Side-chain replacements in a minibinder against a Rahnella DUF3828 domain-containing protein

Target sequence: MRSFILMIMLSLAGCATHQSAEQRVETFYRQHLNSLVKPDQDMNINSPLNDEYIAVDTRHRISEILAIPEQEIISSDYFTYTQDYAPEWIDKLSVTNIHDFMGGKLADVNIGIEEGKTLKLAVYLKKEDEEWKIYRVHNVSDDDEQNIFDDYAISSARHYADNN

Starting binder, 92 residues: SSSSYTLEELSKRTEKIVEKSNKLAEEEPGELSEILKELIKEFQEAFDKYKSGEISKSEFKKQLKEIRQQARKDGGFYEFVIALWQFKQRLN

The two are predicted to dock like this:
């Protein structure tokens, strides 16, 4: 009875009480990185994981951009800024410094990369339907961003693709 | 929903990637030029096997990832790596 009640309470906590922004980010990144290390896996923006943790406009923008041939807006996994990932890097994942930003939350996310190093990301969250969702990721270590919100860049990429 | 690309569309994309990457290979110094040309050939051969049905879509995705990993290890070849990563996104 106690084990059954505990399992039900954990299930209901996931549905009835909302996870903190920090818990949401950590869960997303841990599941995302575990997917990336599989032999035939890369980012799949239309996955159930992304539907659950990523803001709807962000998912739509990424999907639109990735459909454009030869676009130069997204050149790597949007959430990690990598084209490849290794299982031994996963244990370096940390989520820290969660704080308020412009009505949402901002977190520092460190992920492992080559040679025991880490890549520092700024991960932005907002609430959609009572859940914390990631809407923007900035690469702090390289001071670089795949700017999915640049409508001019998207329009230009589409125009180039249509004429070539 | 995202639409899948036809084999004709993928063939055209493959030809463009091969053409652009061979131009980049000619700009590489020394042995790196020939290493990249061999990697481009491996990409073309993998696509030809997929197009003919010799390998499945899943096996082709795996080979694309292996070619990207080898390219990065052999010389970085970041423009080629990016092109293959983006190409793979169209196979969904």
């Amino acid at each position: 009875m106690r084990s059954f009640i505990l399992m039900i309470m954990l299930s209901l906590a996931g549905c009835a009480t909302h996870q903190s922004a920090e818990q949401r980010v950590e869960t997303f990144y841990r599941q995302h990185l575990n997917s990336l290390v599989k032999p035939d896996q890369d980012m799949n923006i239309n996955s159930p994981l992304n539907d659950e943790y990523i803001a709807v406009d962000t998912r739509h923008r990424i999907s639109e951009i990735l459909a454009i041939p030869e676009q130069e807006i997204i050149s790597s996994d949007y959430f990690t800024y990598t084209q490849d990932y290794a299982p031994e890097w996963i244990d370096k994942l940390s989520v820290t410094n969660i704080h308020d930003f412009m009505g949402g939350k901002l977190a520092d996310v460190n992920i492992g990369i080559e040679e025991g190093k880490t890549l520092k990301l700024a991960v932005y969250l907002k609430k959609e339907d009572e859940e914390w969702k990631i809407y923007r990721v900035h690469n702090v270590s390289d001071d670089d961003e795949q700017n999915i919100f640049d409508d001019y860049a998207i329009s230009s990429a589409r125009h180039y693709a249509d004429n070539n | 929903s995202s639409s899948s690309y036809t084999l004709e569309e993928l063939s055209k994309r493959t030809e463009k990637i091969v053409e652009k990457s061979n131009k980049l290979a000619e700009e590489e110094p020394g042995e790196l030029s020939e290493i990249l040309k061999e990697l481009i050939k491996e990409f073309q051969e993998a696509f030809d096997k997929y197009k003919s049905g010799e390998i499945s879509k899943s096996e082709f995705k795996k080979q694309l990832k292996e070619i990207r990993q080898q390219a990065r290890k052999d010389g970085g070849f970041y423009e080629f790596v990016i092109a293959l990563w983006q190409f793979k996104q169209r196979l969904n």

The site consists largely of target loops, including Lys38 to Met43, much of Leu66 to Asp77, and Gln83 and Asp84. It mixes acidic, polar and nonpolar side chains and faces binder helices 1, 3 and 4. All structures and outcomes here come from computation, not from an assay. Each round alters the incumbent, the best binder so far, and replacements carry forward only if they improve on it.

Round 1 puts arginine in place of Gln86, a helix 4 residue that hydrogen-bonds to the target backbone at Gln71 and Ile74. For predicted binding, is this an upgrade or a downgrade?

Result: Neither; a sideways move. Arginine keeps both bonds and adds contact with target Glu72 and Ser75. Binder Arg68 loses a salt bridge, which may offset the gain.

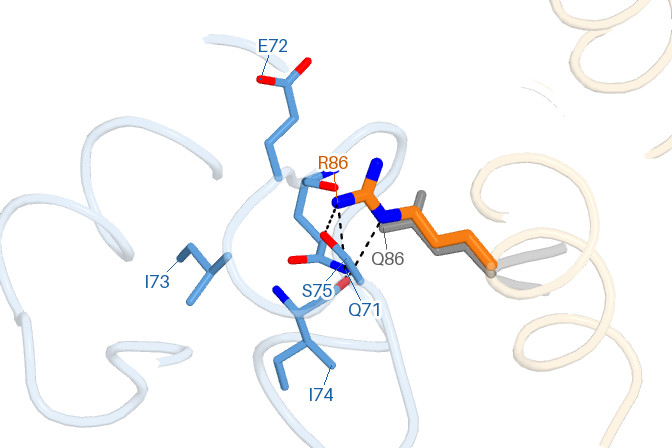
Arginine (orange) in place of Gln86 (gray), with target residues Gln71 to Ser75 in blue. Here and below, any dashes link polar atoms that lie close in one sampled model; the description keeps to bonds found in a majority of the models.

Round 2 tries leucine in place of Arg90, which on helix 4 touches target Pro69 and hydrogen-bonds to the backbone of Ala67 and Ile68. Is the predicted effect on affinity positive, negative or null?

Result: Positive, and Leu90 is kept. It rests against target Ala67 and Pro69, suggesting that nonpolar contact suits this patch better than the lost hydrogen bonds.

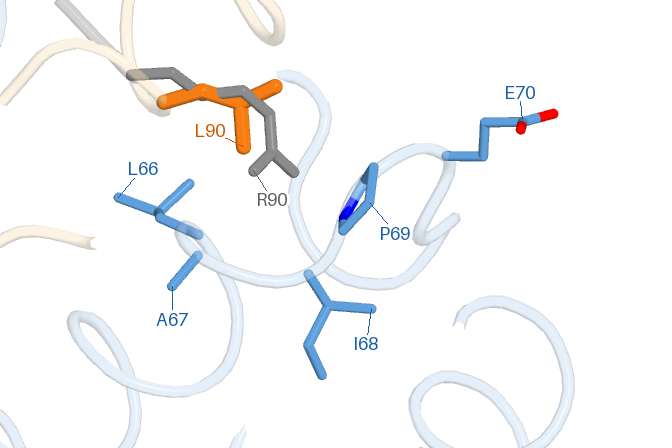
Leucine in place of Arg90, with target Leu66 to Glu70.

Round 3 puts isoleucine in place of Gln69, which hydrogen-bonds from helix 3 to target Asp84. How does the modelled affinity compare with the incumbent's?

Result: It matches closely. Isoleucine still touches Asp84, so the hydrogen bond appears dispensable.

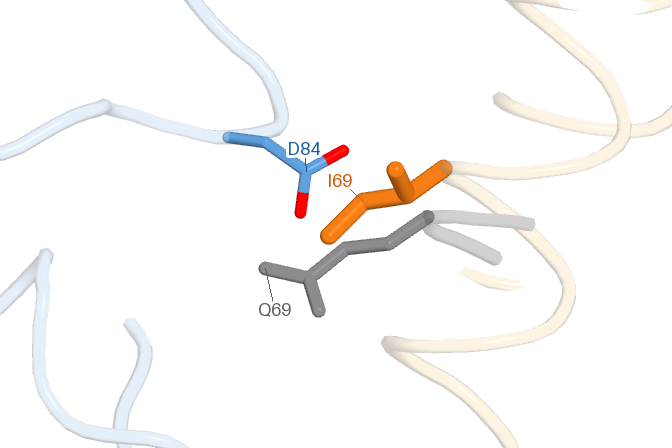
Isoleucine in place of Gln69, beside target Asp84.

Round 4 puts lysine in place of both Arg13 and Arg68. Arg13, on helix 1, touches target Pro69 and pairs with Glu70; Arg68, on helix 3, pairs with target Asp42 and bonds to the Gln83 backbone. Is the variant predicted to bind less well than the incumbent?

Result: Yes, weaker binding is predicted. Lys13 keeps only the proline contact, and Lys68 just grazes Gln83. Lysine's shorter reach may explain the lost salt bridges, though neither replacement can be blamed alone.

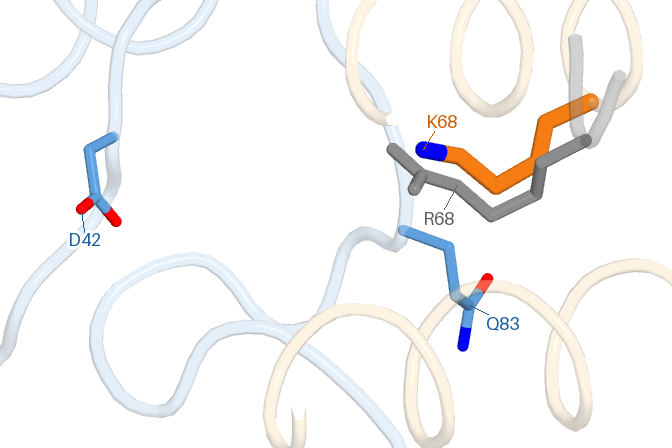
Lysine in place of Arg68, with target Asp42 and Gln83.

Round 5 tries asparagine in place of Lys16, a helix 1 residue that pairs with target Glu70 and bonds to the Asn164 backbone. Is an upgrade or a downgrade expected?

Result: Neither. Asparagine makes no lasting target contact, but new interactions elsewhere, including binder Arg72 with target Asp84, may compensate.

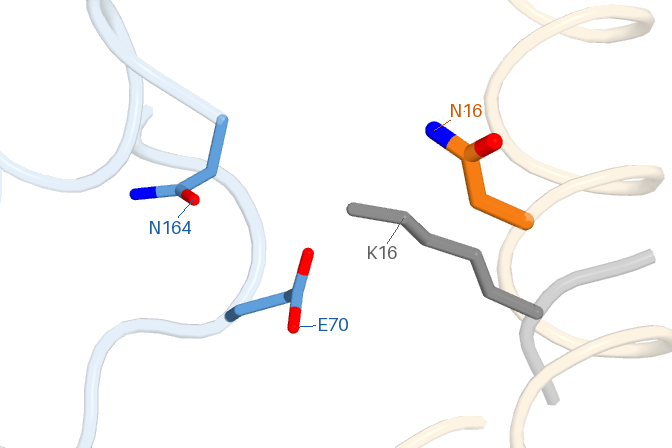
Asparagine in place of Lys16, with target Glu70 and Asn164.

Round 6 combines leucine in place of Lys62 with threonine in place of Ile82. Lys62, on helix 3, lies against target Pro39 and Asp40; Ile82, on helix 4, against target Ser75. Is the computed effect on affinity positive, negative or null?

Result: Positive, and both are kept. Leu62 only brushes Pro39, while Thr82 retains the Ser75 contact and hydrogen-bonds to target Gln83. A hydroxyl plausibly suits these polar neighbors, but the gain belongs to the pair.

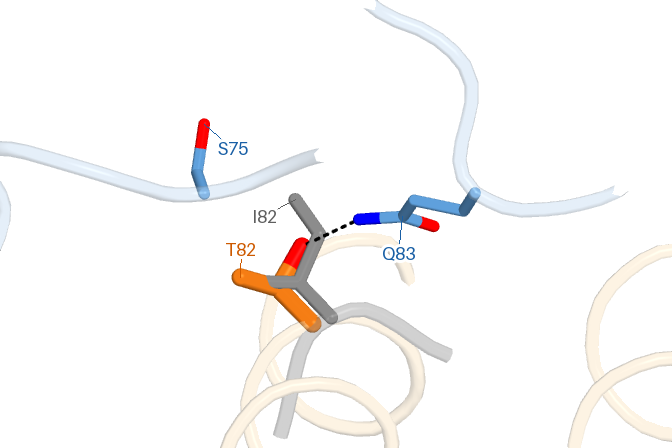
Threonine in place of Ile82, with target Ser75 and Gln83.

Round 7 puts alanine in place of Tyr78, which hydrogen-bonds from helix 4 to target Ser75. How does the variant compare in predicted affinity?

Result: It is about level with the incumbent. Alanine loses the contact and salt bridges shift elsewhere, so the tyrosine seems inessential.

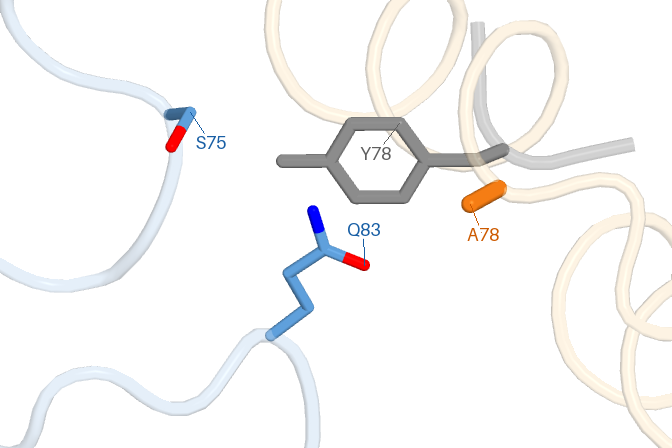
Alanine in place of Tyr78, with target Ser75 and Gln83.

Round 8 tries tryptophan in place of Arg72 and arginine in place of Leu90. Arg72, on helix 3, bonds to target Gln83 and pairs with Asp84; Leu90 now lightly touches target Leu66 and Ala67. Is the variant expected to bind less well than the incumbent?

Result: Yes, weaker binding is predicted. Trp72 finds no steady partner, while Arg90 touches target Pro69. Undoing round 2 probably hurts, and losing the charge at 72 may add to the cost.

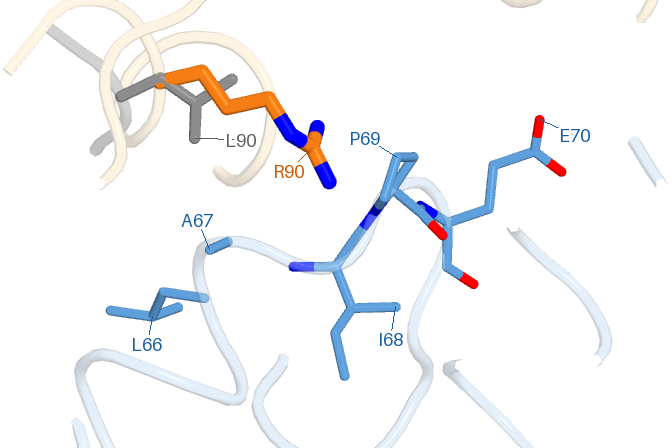
Arginine in place of Leu90, with target Leu66 to Glu70.

Round 9 puts arginine in place of Trp85, which extends from helix 4 to target Met43, Ile74 through Asp77, and Gln83. For modelled binding, is this an upgrade or a downgrade?

Result: A large downgrade. The binder can no longer be placed reliably on the target. The broad aromatic ring likely provides a fit that a flexible, charged side chain cannot.

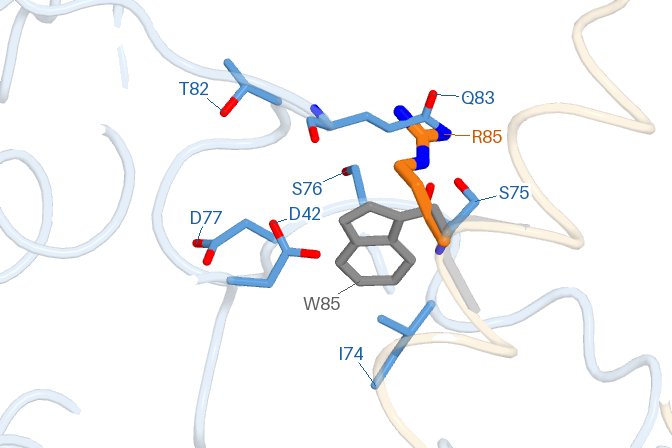
Arginine in place of Trp85, overlaid on the earlier design's pose, with target Asp42, Ile74 to Asp77 and Gln83.

Round 10 combines serine in place of Thr82 with leucine in place of Gln89, also on helix 4. Thr82 contacts target Ser75 and Gln83; Gln89 bonds to target Asp42 and touches Leu66. Is the predicted effect positive, negative or null?

Result: Negative. Ser82 bonds to the Ser75 backbone instead of Gln83, and Leu89 lies against target Met43 and Leu66 without the Asp42 bond. Either lost hydrogen bond could contribute.

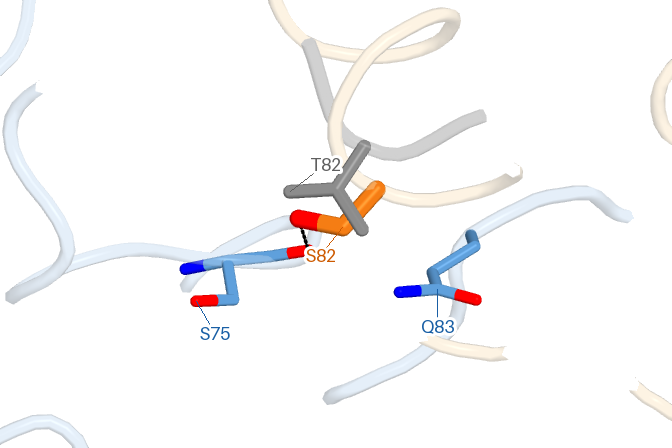
Serine in place of Thr82, with target Ser75 and Gln83.

Round 11 again tries arginine in place of Gln86, which still bonds to the target backbone at Gln71 and Ile74. How does its computed affinity compare with the present incumbent's?

Result: It outperforms the incumbent, and Arg86 is kept. Its contacts repeat those of round 1, including acidic target Glu72, so they alone do not explain the difference. The binder now carries three other replacements, and this time its Arg13 gains a salt bridge to target Glu70, so context probably matters.

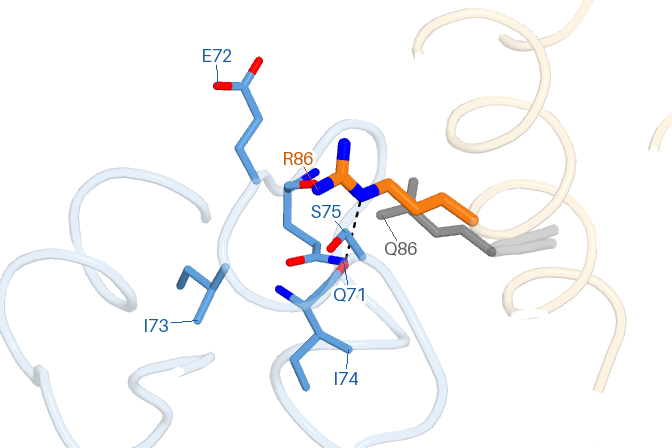
Arginine in place of Gln86, with target Gln71 to Ser75.

Round 12 puts threonine in place of Ser56, a loop residue with no persistent target contact. Is the variant predicted to bind less well than the incumbent?

Result: No, comparable binding is expected. Threonine likewise stays clear of the target.

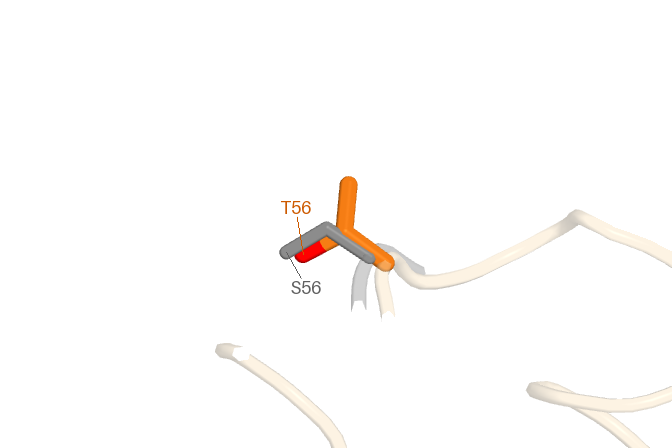
Threonine in place of Ser56, with no target residue close enough to show.

Round 13 tries lysine in place of Arg86, which contacts target Gln71, Glu72, Ile74 and Ser75. Is this a predicted upgrade or downgrade?

Result: Neither. Lysine loses the Ile74 backbone bond but forms a salt bridge with Glu72 and a hydrogen bond with Ser75. Either positive side chain seems to suit this loop.

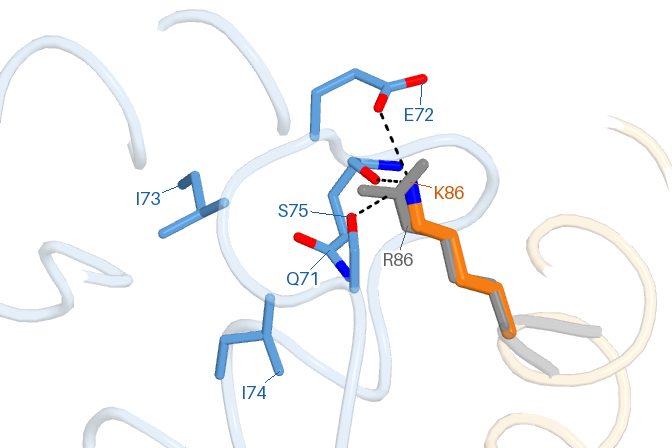
Lysine in place of Arg86, with target Gln71 to Ser75.

Round 14 combines glutamate in place of Ser58 with lysine in place of Leu90. Ser58, on helix 3, hydrogen-bonds to target Asp40; Leu90 rests on target Ala67 and Pro69. Is the modelled effect on affinity positive, negative or null?

Result: Strongly negative. Both new side chains make only glancing contact. Glu58 may be repelled by Asp40, and Lys90 brings charge to a nonpolar patch, but their shares cannot be separated.

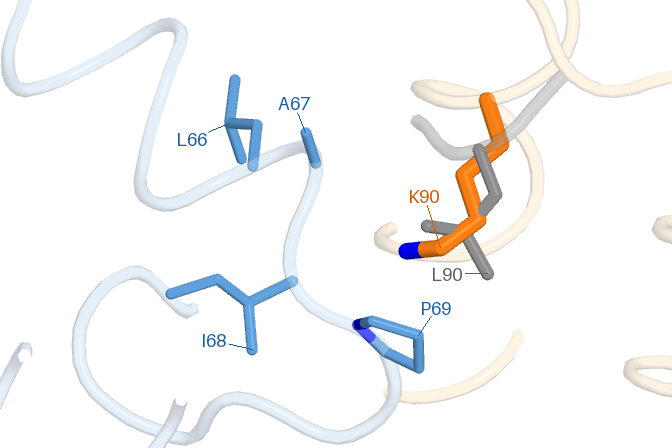
Lysine in place of Leu90, with target Leu66 to Pro69.

Round 15 puts lysine in place of Arg72, which bonds to target Gln83 and pairs with Asp84. How does the expected affinity compare?

Result: It closely matches the incumbent's. Lysine keeps the salt bridge without the Gln83 bond, suggesting that charge matters more here.

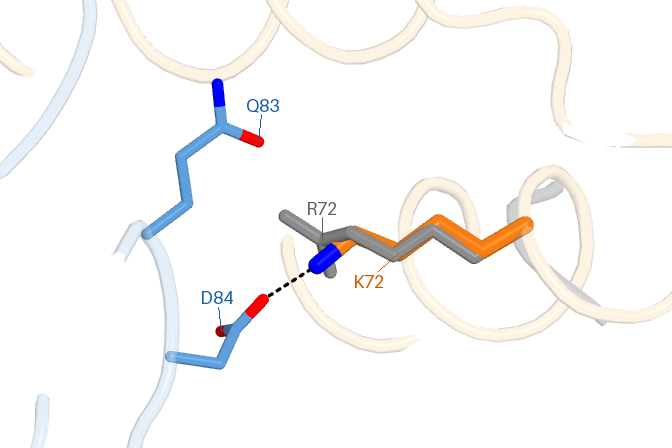
Lysine in place of Arg72, with target Gln83 and Asp84.

Round 16 tries threonine in place of Val81 and glutamate in place of Lys88. These helix 4 residues graze target Gln83 and Gln41, respectively. Is the variant expected to bind less well than the incumbent?

Result: No; better binding is predicted, and both are kept. Thr81 hydrogen-bonds to Gln83, while Glu88 has no steady target partner. Binder Arg72 switches to target Glu114, and binder Asn92 bonds to the target Met43 backbone. The new hydroxyl may help, though it is not tested alone.

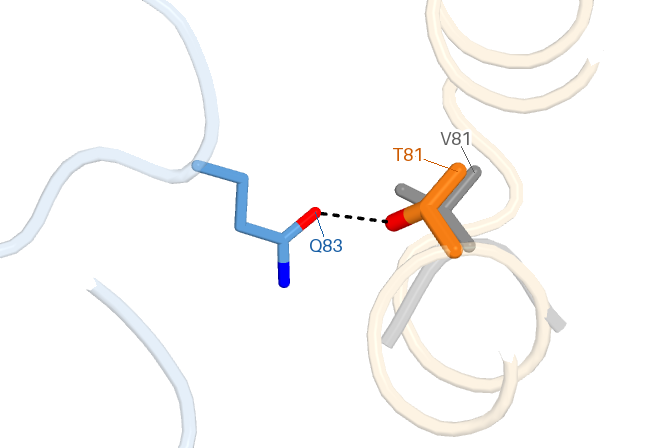
Threonine in place of Val81, beside target Gln83.

Round 17 combines asparagine in place of Lys20 with leucine in place of Arg72. Lys20, on helix 1, has no regular target contact; Arg72 pairs with target Glu114. For predicted binding, is this an upgrade or a downgrade?

Result: A downgrade. Asn20 also stays out of contact, and Leu72 merely skims target Asp84. The lost salt bridge is the likelier cause, although the replacements come together.

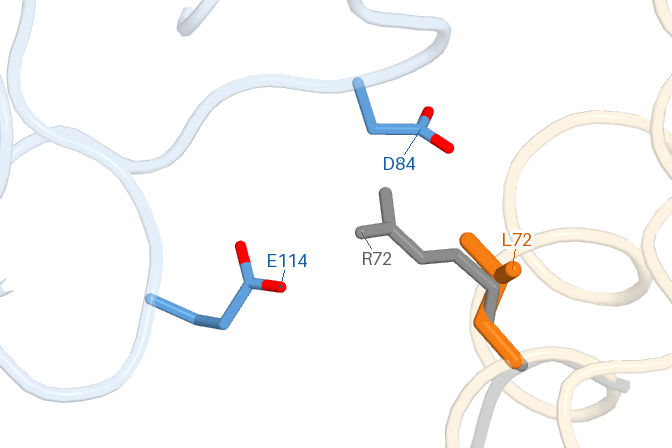
Leucine in place of Arg72, with target Asp84 and Glu114.

The best design is the round 16 incumbent, carrying Leu62, Thr81, Thr82, Arg86, Glu88 and Leu90. Its interface is confidently modelled, and it is predicted to bind far better than the start.

Final sequence: SSSSYTLEELSKRTEKIVEKSNKLAEEEPGELSEILKELIKEFQEAFDKYKSGEISKSEFKLQLKEIRQQARKDGGFYEFTTALWRFEQLLN

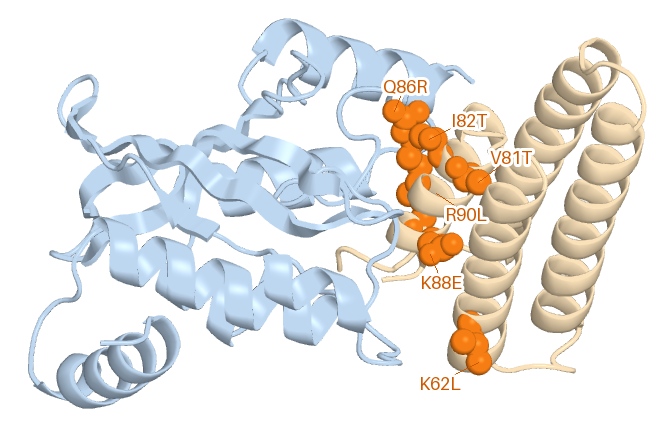
The final complex, target pale blue and binder pale orange, with side chains that differ from the start as orange spheres.

The predictions favor an interface centered on binder helix 4: tryptophan at 85 against target Ile74 to Asp77, leucine at 90 on target Ala67 and Pro69, and, in the later designs, arginine or lysine at 86 beside target Glu72. Threonines at 81 and 82 offer hydrogen bonds to target Gln83, though each is supported only by paired replacements. Around this core, the predictions lean toward arginines at binder positions 13 and 68 and a positive charge at 72, all facing target carboxylates.

They disfavor arginine in place of Trp85 and positive charge at 90. Less certainly, since each comes with another replacement, they also disfavor glutamate at 58, a nonpolar residue at 72, and serine at 82 together with leucine at 89.